Minibinder mutations against a Daphnia carinata phosphatase

The target was dual specificity protein phosphatase 23-like isoform X2 from Daphnia carinata.

Target sequence: MCSTTPKNFSWLEDGKIAALAFPDKREDLEFLANHGIRYLVTLTKELKPNTEEVPALIVVNICVDDYCTFTMEQVQQFIGICEKALEENQGVAVHCRAGIGRTGTLLACYLCLLVLTPQPVGTCLNS

Starting binder: MSEKIRYALRKLEKIAEKTNNPELKNLIEEVIKKVRKADSEEEAKALLEEFMEEAMELMAKLNQ

Predicted complex (target, then binder):
């Protein structure tokens, strides 16, 4: 059986956070599950993967309407998903149509917020 | 410069290499240069915050 890498698939963080184009084939979804991805974050309203045949994947929609941008709350939601996945030793994949525009912007914001957020080291901290 | 900031810059470079949007690529390259020249972690964080705002504004244009 040939296994193909989904279109525009790449790891931002090896084994933890990946980006890809819309995974419209079952084999794309199976690839994600086989590479440790648990959460598939969709950034589009109109392009929703059908994961019924790949129940290992949990789809989370953080959809951005046409001609709009992310809210800070949506970026925080994405961070929360990544933190949950990390605690479970599972991966996250993010897609939009091509996986290089909206997905790239979200991941850039995520990296910035990781730096800007106070790091909790054994104590409860306010930001 | 902290390891967290170094990590973020390294991953931002990966995003810039992949994107086909020249405006996002330029924004990322500019913030990387500025952060590498920053004299303090506080200055680096301010530059990243400014970059994030610019990137979010750019995204509204991408949806057009």
């Amino acid at each position: 059986m040939c296994s193909t890498t989904p279109k525009n698939f790449s790891w931002l963080e090896d084994g933890k956070i990946a980006a890809l184009a819309f995974p419209d084939k079952r084999e794309d979804l199976e690839f994600l599950a086989n590479h440790g991805i648990r959460y598939l974050v969709t950034l589009t309203k109109e392009l929703k993967p059908n994961t019924e045949e790949v129940p290992a994947l949990i789809v989370v929609n953080i959809c951005v309407d046409d001609y709009c941008t992310f809210t800070m709350e949506q970026v925080q939601q994405f961070i929360g998903i990544c933190e949950k996945a990390l605690e479970e030793n599972q991966g996250v994949a993010v897609h939009c149509r091509a996986g290089i525009g909206r997905t790239g912007t979200l991941l850039a914001c995520y990296l910035c917020l990781l730096v800007l957020t106070p790091q909790p080291v054994g104590t409860c901290l306010n930001s | 410069m902290s390891e967290k900031i170094r990590y973020a810059l390294r991953k931002l470079e990966k995003i810039a290499e992949k994107t086909n949007n020249p405006e996002l690529k330029n924004l990322i390259e500019e913030v990387i240069k500025k952060v590498r020249k920053a004299d303090s972690e506080e200055e680096a964080k301010a530059l990243l915050e400014e970059f994030m705002e610019e990137a979010m504004e750019l995204m509204a244009k991408l949806n057009q």

All structures and binding outcomes here were predicted by computer, and none was measured experimentally.

Trial 1. Our model suggested that M56F and N63H left recognition of the target about the same as for the starting binder, which remained the parent. On binder helix 3, Phe56 kept methionine's contacts with the target's Thr69, Phe70 and Cys109, and exchanged Thr71 for Met72 and Val75. This largely nonpolar patch apparently accepted either hydrophobic side chain. His63, like asparagine, lay against target Tyr67.

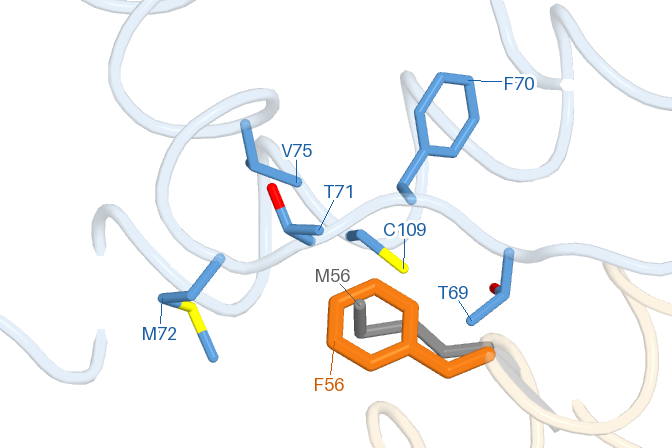
M56F near target Phe70, Met72 and Val75, with the old side chain gray, the new one orange and target residues blue. These views use one predicted model apiece and draw its polar contacts as dashes; some don't hold up in repeat predictions, and the text doesn't count them.

Trial 2. The L27M, E49S variant was predicted to bind better and became the parent. Position 27 on helix 2 made no lasting target contact either way, while Ser49 touched target Leu116 as glutamate had. Removing a charge beside leucine may have helped, but the contacts did not explain the gain.

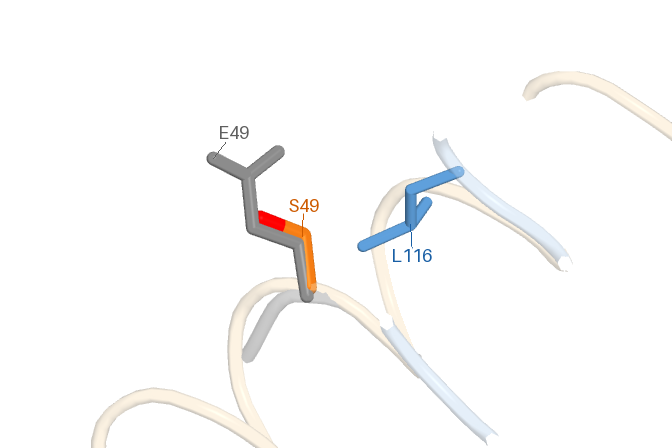
E49S beside target Leu116.

Trial 3. With M52F and N63Q, predicted binding was on par with the parent, which was kept. Phe52 covered the same hydrophobic target residues as methionine: Met72, Cys109, Cys112 and Leu113. Near the binder's C-terminus, Gln63 traded a hydrogen bond to the target's Cys68 backbone for one to Arg102, perhaps an even exchange.

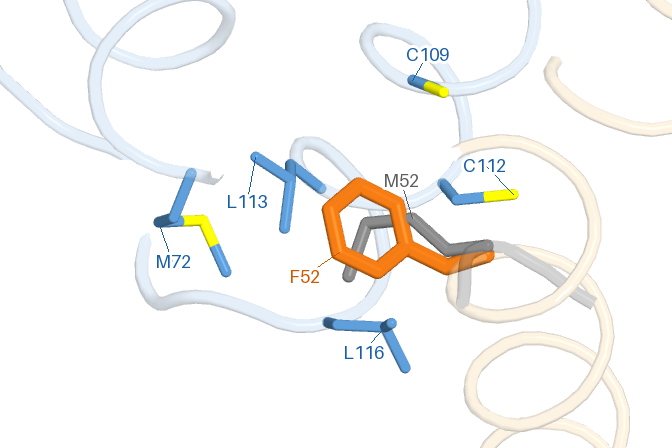
M52F among target Met72, Cys109, Cys112 and Leu113.

Trial 4. Engineered into the parent, L24F and K45Y roughly preserved modelled binding and were not adopted. Phe24 on helix 2 rested on target Gly104 and Thr105, and Tyr45 on helix 3 met Val115 and Leu116, just as their predecessors had. Both sites seemed to have room for a ring.

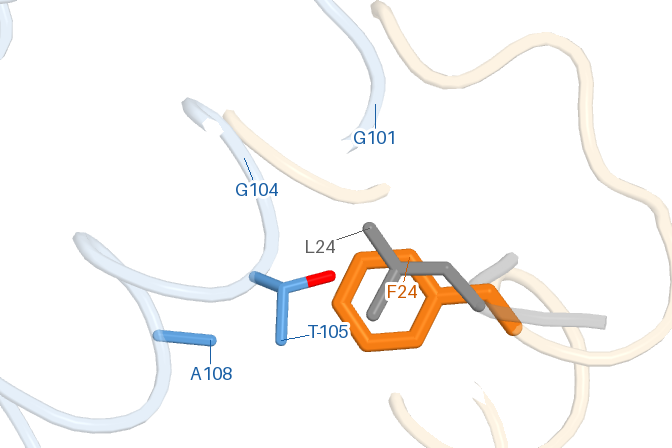
L24F over target Gly104 and Thr105.

Trial 5. For the K4E, L48K variant, predicted affinity fell steeply, and the parent stayed. The binder could no longer be placed reliably. Previously, Lys4 on helix 1 had touched target Gln119, and Leu48 had lain against Cys112 and Val115. A charge on that nonpolar patch was a plausible cause, though the charge reversal at position 4 could have contributed.

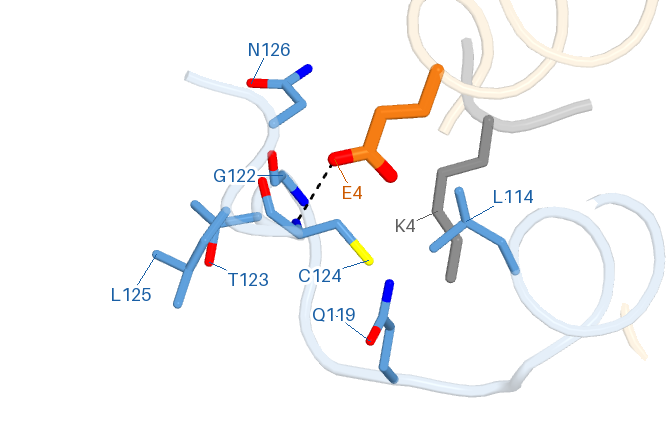
K4E near target Leu114, Gln119 and Leu125.

Trial 6. Our model suggested that S49A and A55K severely hindered recognition, so both were dropped. Ala49 retained the contact with target Leu116. Ala55, midway along helix 3, had just grazed target Thr105 and Cys109, whereas lysine found no stable partner. The space there was probably too tight for a long, charged side chain.

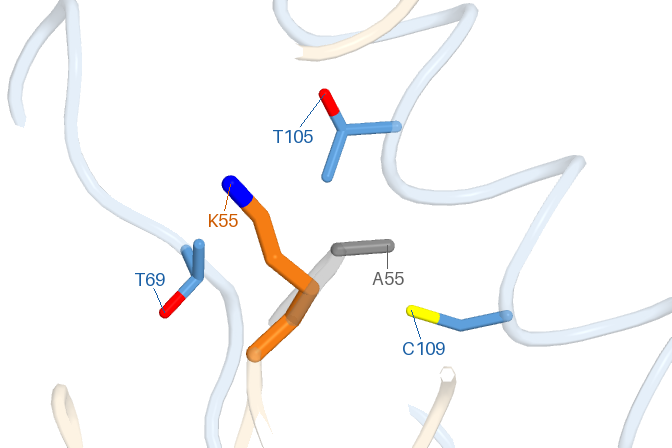
A55K near target Thr105 and Cys109.

Trial 7. The K11P, M56K variant was predicted to be much less able to bind and was discarded. Its position on the target was uncertain. Lys11 had hydrogen-bonded to the target's Leu12 backbone and touched Leu111, while Met56 had met Phe70, Thr71 and Met72. Proline may have disrupted helix 1, and lysine brought charge to a site that had accepted hydrophobic residues.

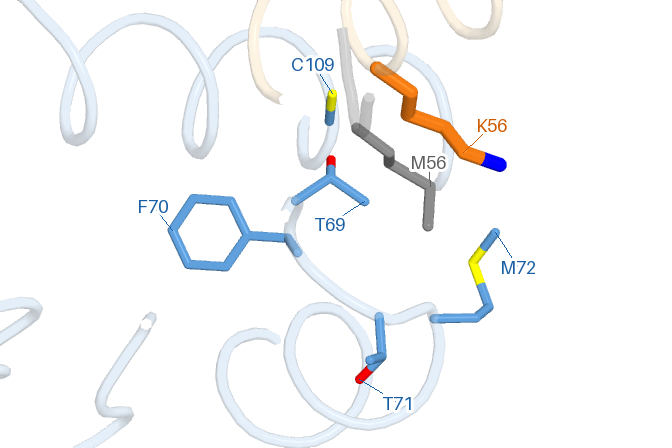
M56K near target Phe70, Thr71 and Met72.

Trial 8. With Y7D and F51W, predicted binding was far looser, and the parent stood. Asp7 lost tyrosine's hydrogen bond to target Glu13 and its packing on Leu125, and brought a like charge near the glutamate. Trp51 kept phenylalanine's contacts with target Ala108 and Cys112, which pointed toward position 7, although crowding by tryptophan remained possible.

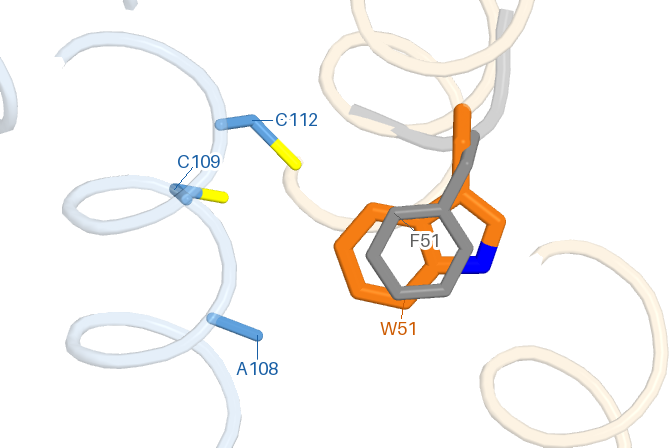
F51W against target Ala108 and Cys112.

Trial 9. Introduced together, A8V and N63Q left modelled binding about level and were not retained. On helix 1, Val8 turned alanine's glancing contact with target Leu111 and Val115 into firmer hydrophobic packing. Gln63 lost the hydrogen bond to the target's Cys68 backbone and only brushed its neighbours. The effects may have cancelled, or both been small.

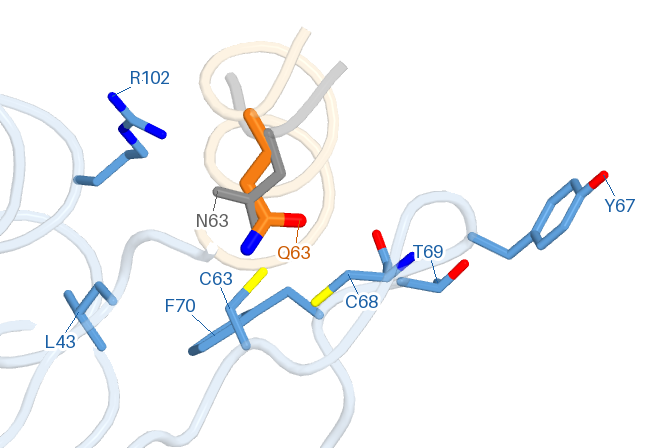
N63Q near target Cys68 and Arg102.

Trial 10. For the N20L, L24A variant, expected affinity declined sharply, leaving the parent in place. Leu20, in the loop after helix 1, scarcely reached target Ile100, where asparagine had packed, and binder Thr19 lost its hydrogen bond to that residue's backbone. Ala24 no longer met target Gly104 and Thr105. Since phenylalanine had been tolerated, position 24 probably needed bulk.

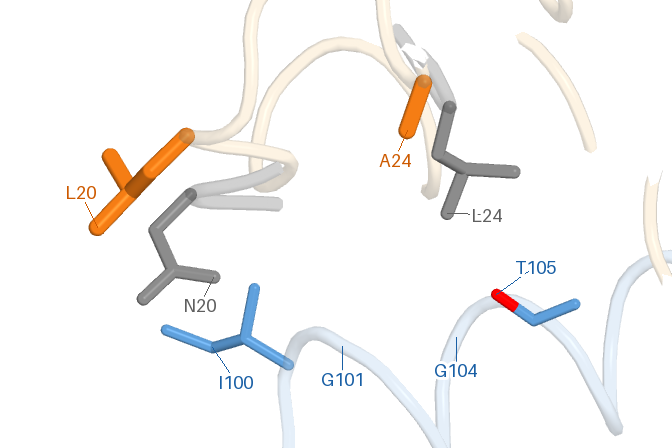
L24A and N20L near target Ile100, Gly104 and Thr105.

Trial 11. Our model suggested that I15R and K18P greatly weakened recognition, and neither was kept. Ile15 had nestled among the target's Leu12, Gly104, Leu107 and Ala108. Arginine retained only Leu107 and added a hydrogen bond to Ser10, seemingly poor compensation. Pro18 lost lysine's contact with target Ser10 and may have distorted the end of helix 1.

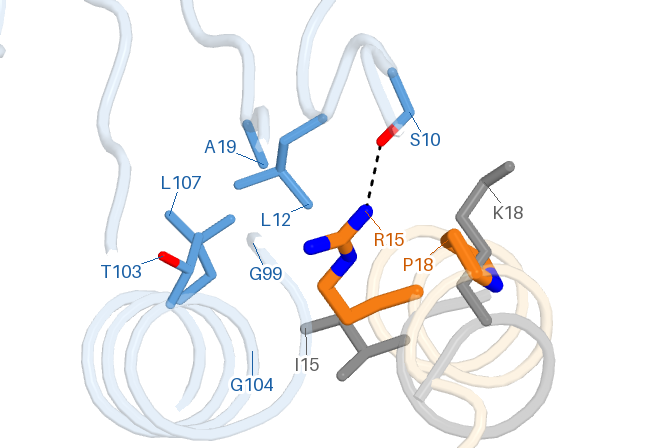
I15R and K18P near target Ser10, Leu12 and Leu107.

Trial 12. The K18I, K37A variant was predicted to bind better and became the new parent. Ile18 kept the contact with target Ser10 and also reached Ile100, while binder Lys11 gained a salt bridge to target Glu13. Position 37 on helix 2 had no regular target partner before or after. The added hydrophobic packing was therefore the likelier cause, though it was never tested alone.

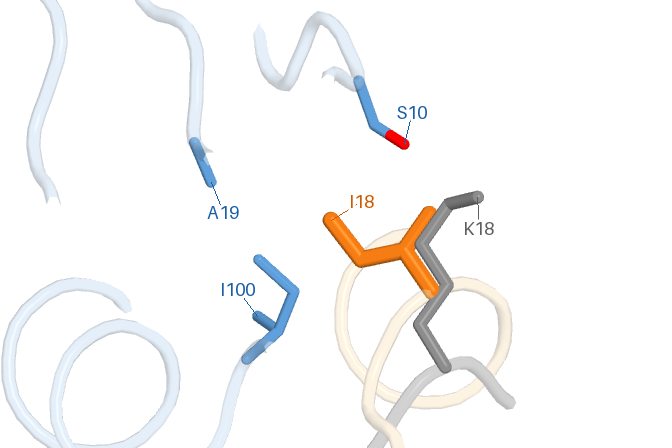
K18I beside target Ser10 and Ile100.

Trial 13. With L58E and M59E, predicted binding was looser than the parent's, and both were set aside. Late in helix 3, Glu58 lost leucine's contact with target Thr105. Glu59 formed a salt bridge to target Arg102 and a hydrogen bond to Thr105, but gave up methionine's packing on Val64, Thr69 and Thr105. The polar bonds apparently could not replace the nonpolar coverage.

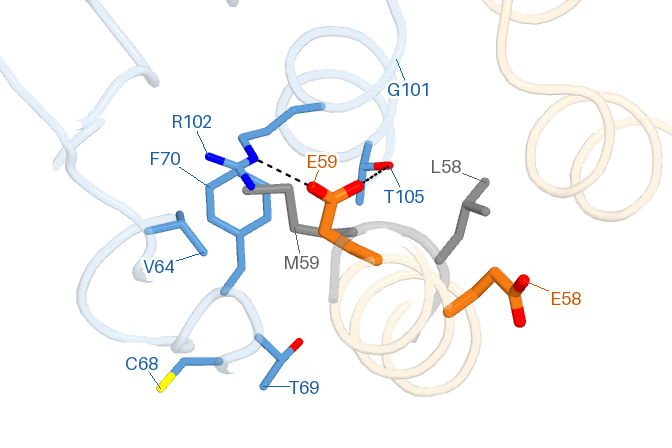
M59E and L58E near target Phe70, Arg102 and Thr105.

Trial 14. Built into the parent, L62S and Q64W loosened modelled binding and were not carried forward. Ser62 lost leucine's packing on target Gly101 and Arg102. The terminal Trp64 settled on target Gly101 and Thr105, away from glutamine's partner Tyr67, and its backbone bonded to Arg102. Binder Leu24 and Leu58 both lost Thr105, suggesting that the ring had displaced useful contacts.

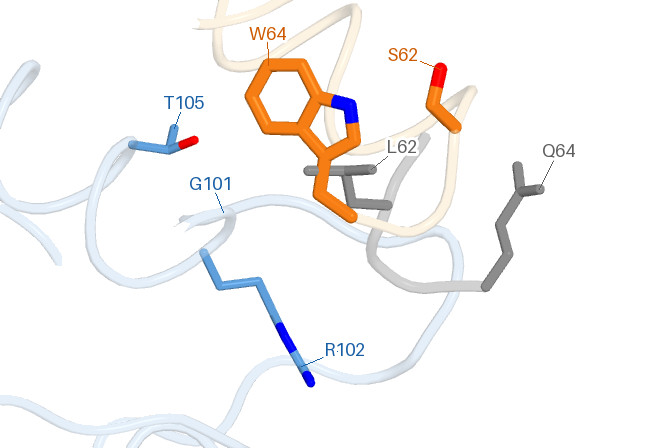
Q64W and L62S near target Gly101, Arg102 and Thr105, with the old binder overlaid on the new pose.

Trial 15. For the S49Y, A60Q variant, predicted affinity held about steady, and the parent was unchanged. Tyr49 touched target Leu116, like every residue tried there. Gln60, late in helix 3, kept alanine's contact with target Cys68 and exchanged Thr69 for packing and a hydrogen bond to the backbone at Tyr67. Both positions seemed permissive.

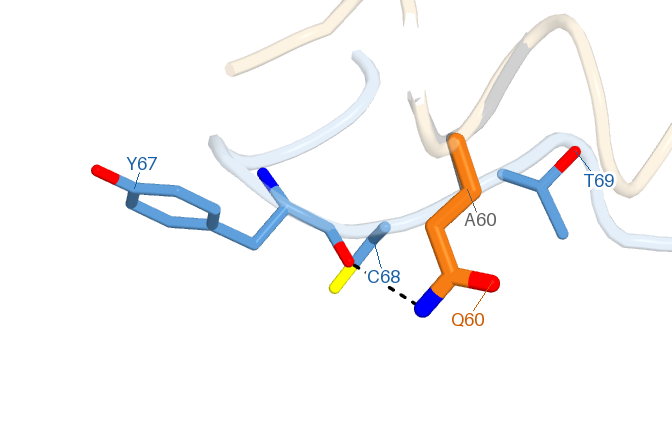
A60Q beside target Tyr67, Cys68 and Thr69.

Trial 16. Our model suggested that A8S and A55V had little effect on recognition, so the parent was retained. Ser8 hydrogen-bonded to the backbone of target Leu111, which alanine had only skimmed. Val55 packed more fully on target Thr105 and Cys109, though binder Leu24 lost Thr105 and Leu48 lost Cys112. Position 55 apparently accommodated a compact hydrophobic residue more readily than lysine.

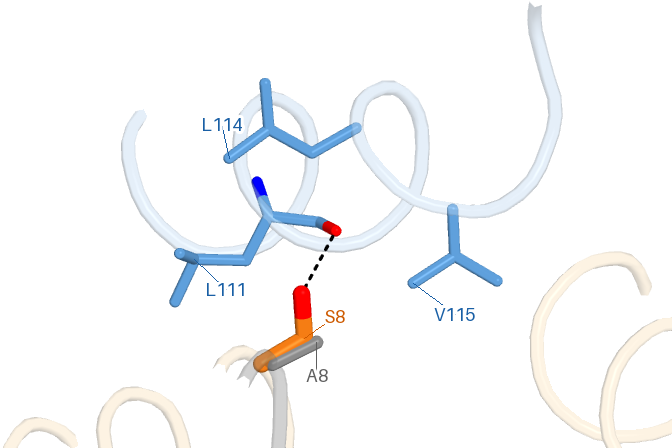
A8S near target Leu111 and Val115.

Trial 17. The Y7F, N63V variant was predicted to be less able to bind and was dropped. Phe7 still lay on target Leu125 but lacked the hydroxyl that bonded to Glu13, and binder Lys11 lost its salt bridge there. In this parent, Asn63 hydrogen-bonded to target Arg102 and the backbone of Val64, Asp65, Tyr67 and Cys68. Valine merely grazed Arg102. Either polar loss could have been responsible.

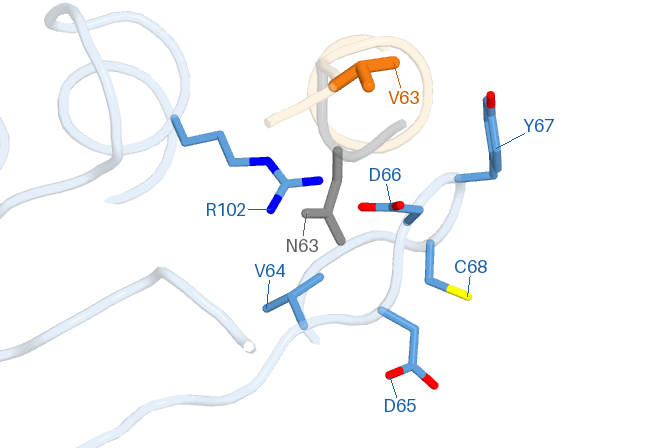
N63V near target Arg102 and the loop from Val64 to Cys68.

Trial 18. With K11E and N63P, predicted binding was much looser, and the parent was kept. Glu11 still touched the target's Leu12 and Leu111, but lost the hydrogen bond to the Leu12 backbone and the salt bridge to Glu13, which it would tend to repel. Pro63 replaced asparagine's network with a bond from its own backbone to target Arg102. Both ends of the interface probably suffered.

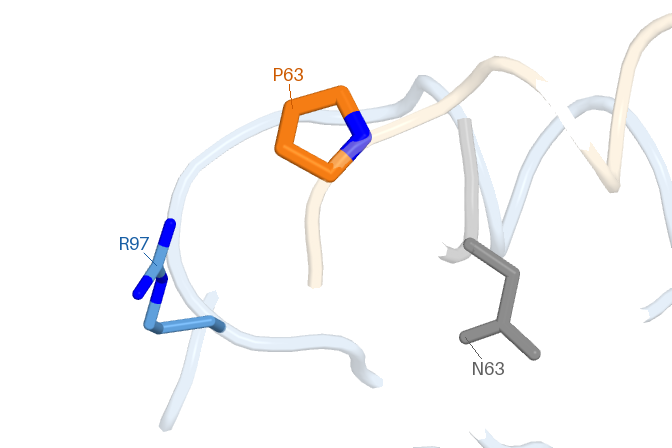
N63P near target Arg97, with the old binder overlaid on the new pose.

The best design came from trial 12 and carried L27M, E49S, K18I and K37A. It was predicted to bind far better than the start, with a confidently modelled interface.

Final binder: MSEKIRYALRKLEKIAEITNNPELKNMIEEVIKKVRAADSEEEAKALLSEFMEEAMELMAKLNQ

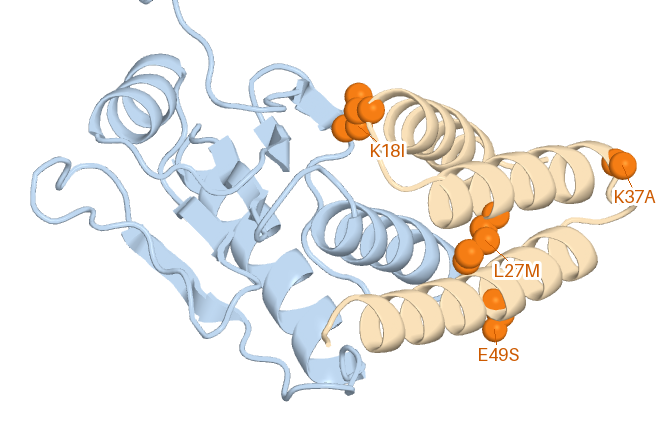
The final complex, with the target pale blue, the binder pale orange and side chains that differ from the start as orange spheres.

Since mutations came in pairs, preferences at single positions were inferred. The predictions favored hydrophobic coverage of the target helix from Gly101 to Leu116 and of nearby Phe70 and Met72, supplied by binder Leu12, Ile15, Leu24, Leu48, Phe51, Met52, Met56, Leu58, Met59 and Leu62. Phenylalanine was tolerated at 24, 52 and 56, and compact residues suited 8 and 55. Isoleucine at 18 extended the coverage to target Ile100.

At the edges, the predictions favored polar partners: binder Tyr7 and Lys11 for target Glu13, Thr19 and Asn20 for the target's Ile100 backbone, and Asn63 for target Arg102 and the Val64 to Cys68 loop, although histidine and glutamine had been tolerated at 63 in earlier parents. They disfavored charges at binder positions 15, 48, 55, 56, 58 and 59, acidic residues facing target Glu13, small replacements at 24 and 62, and proline at 11, 18 or 63.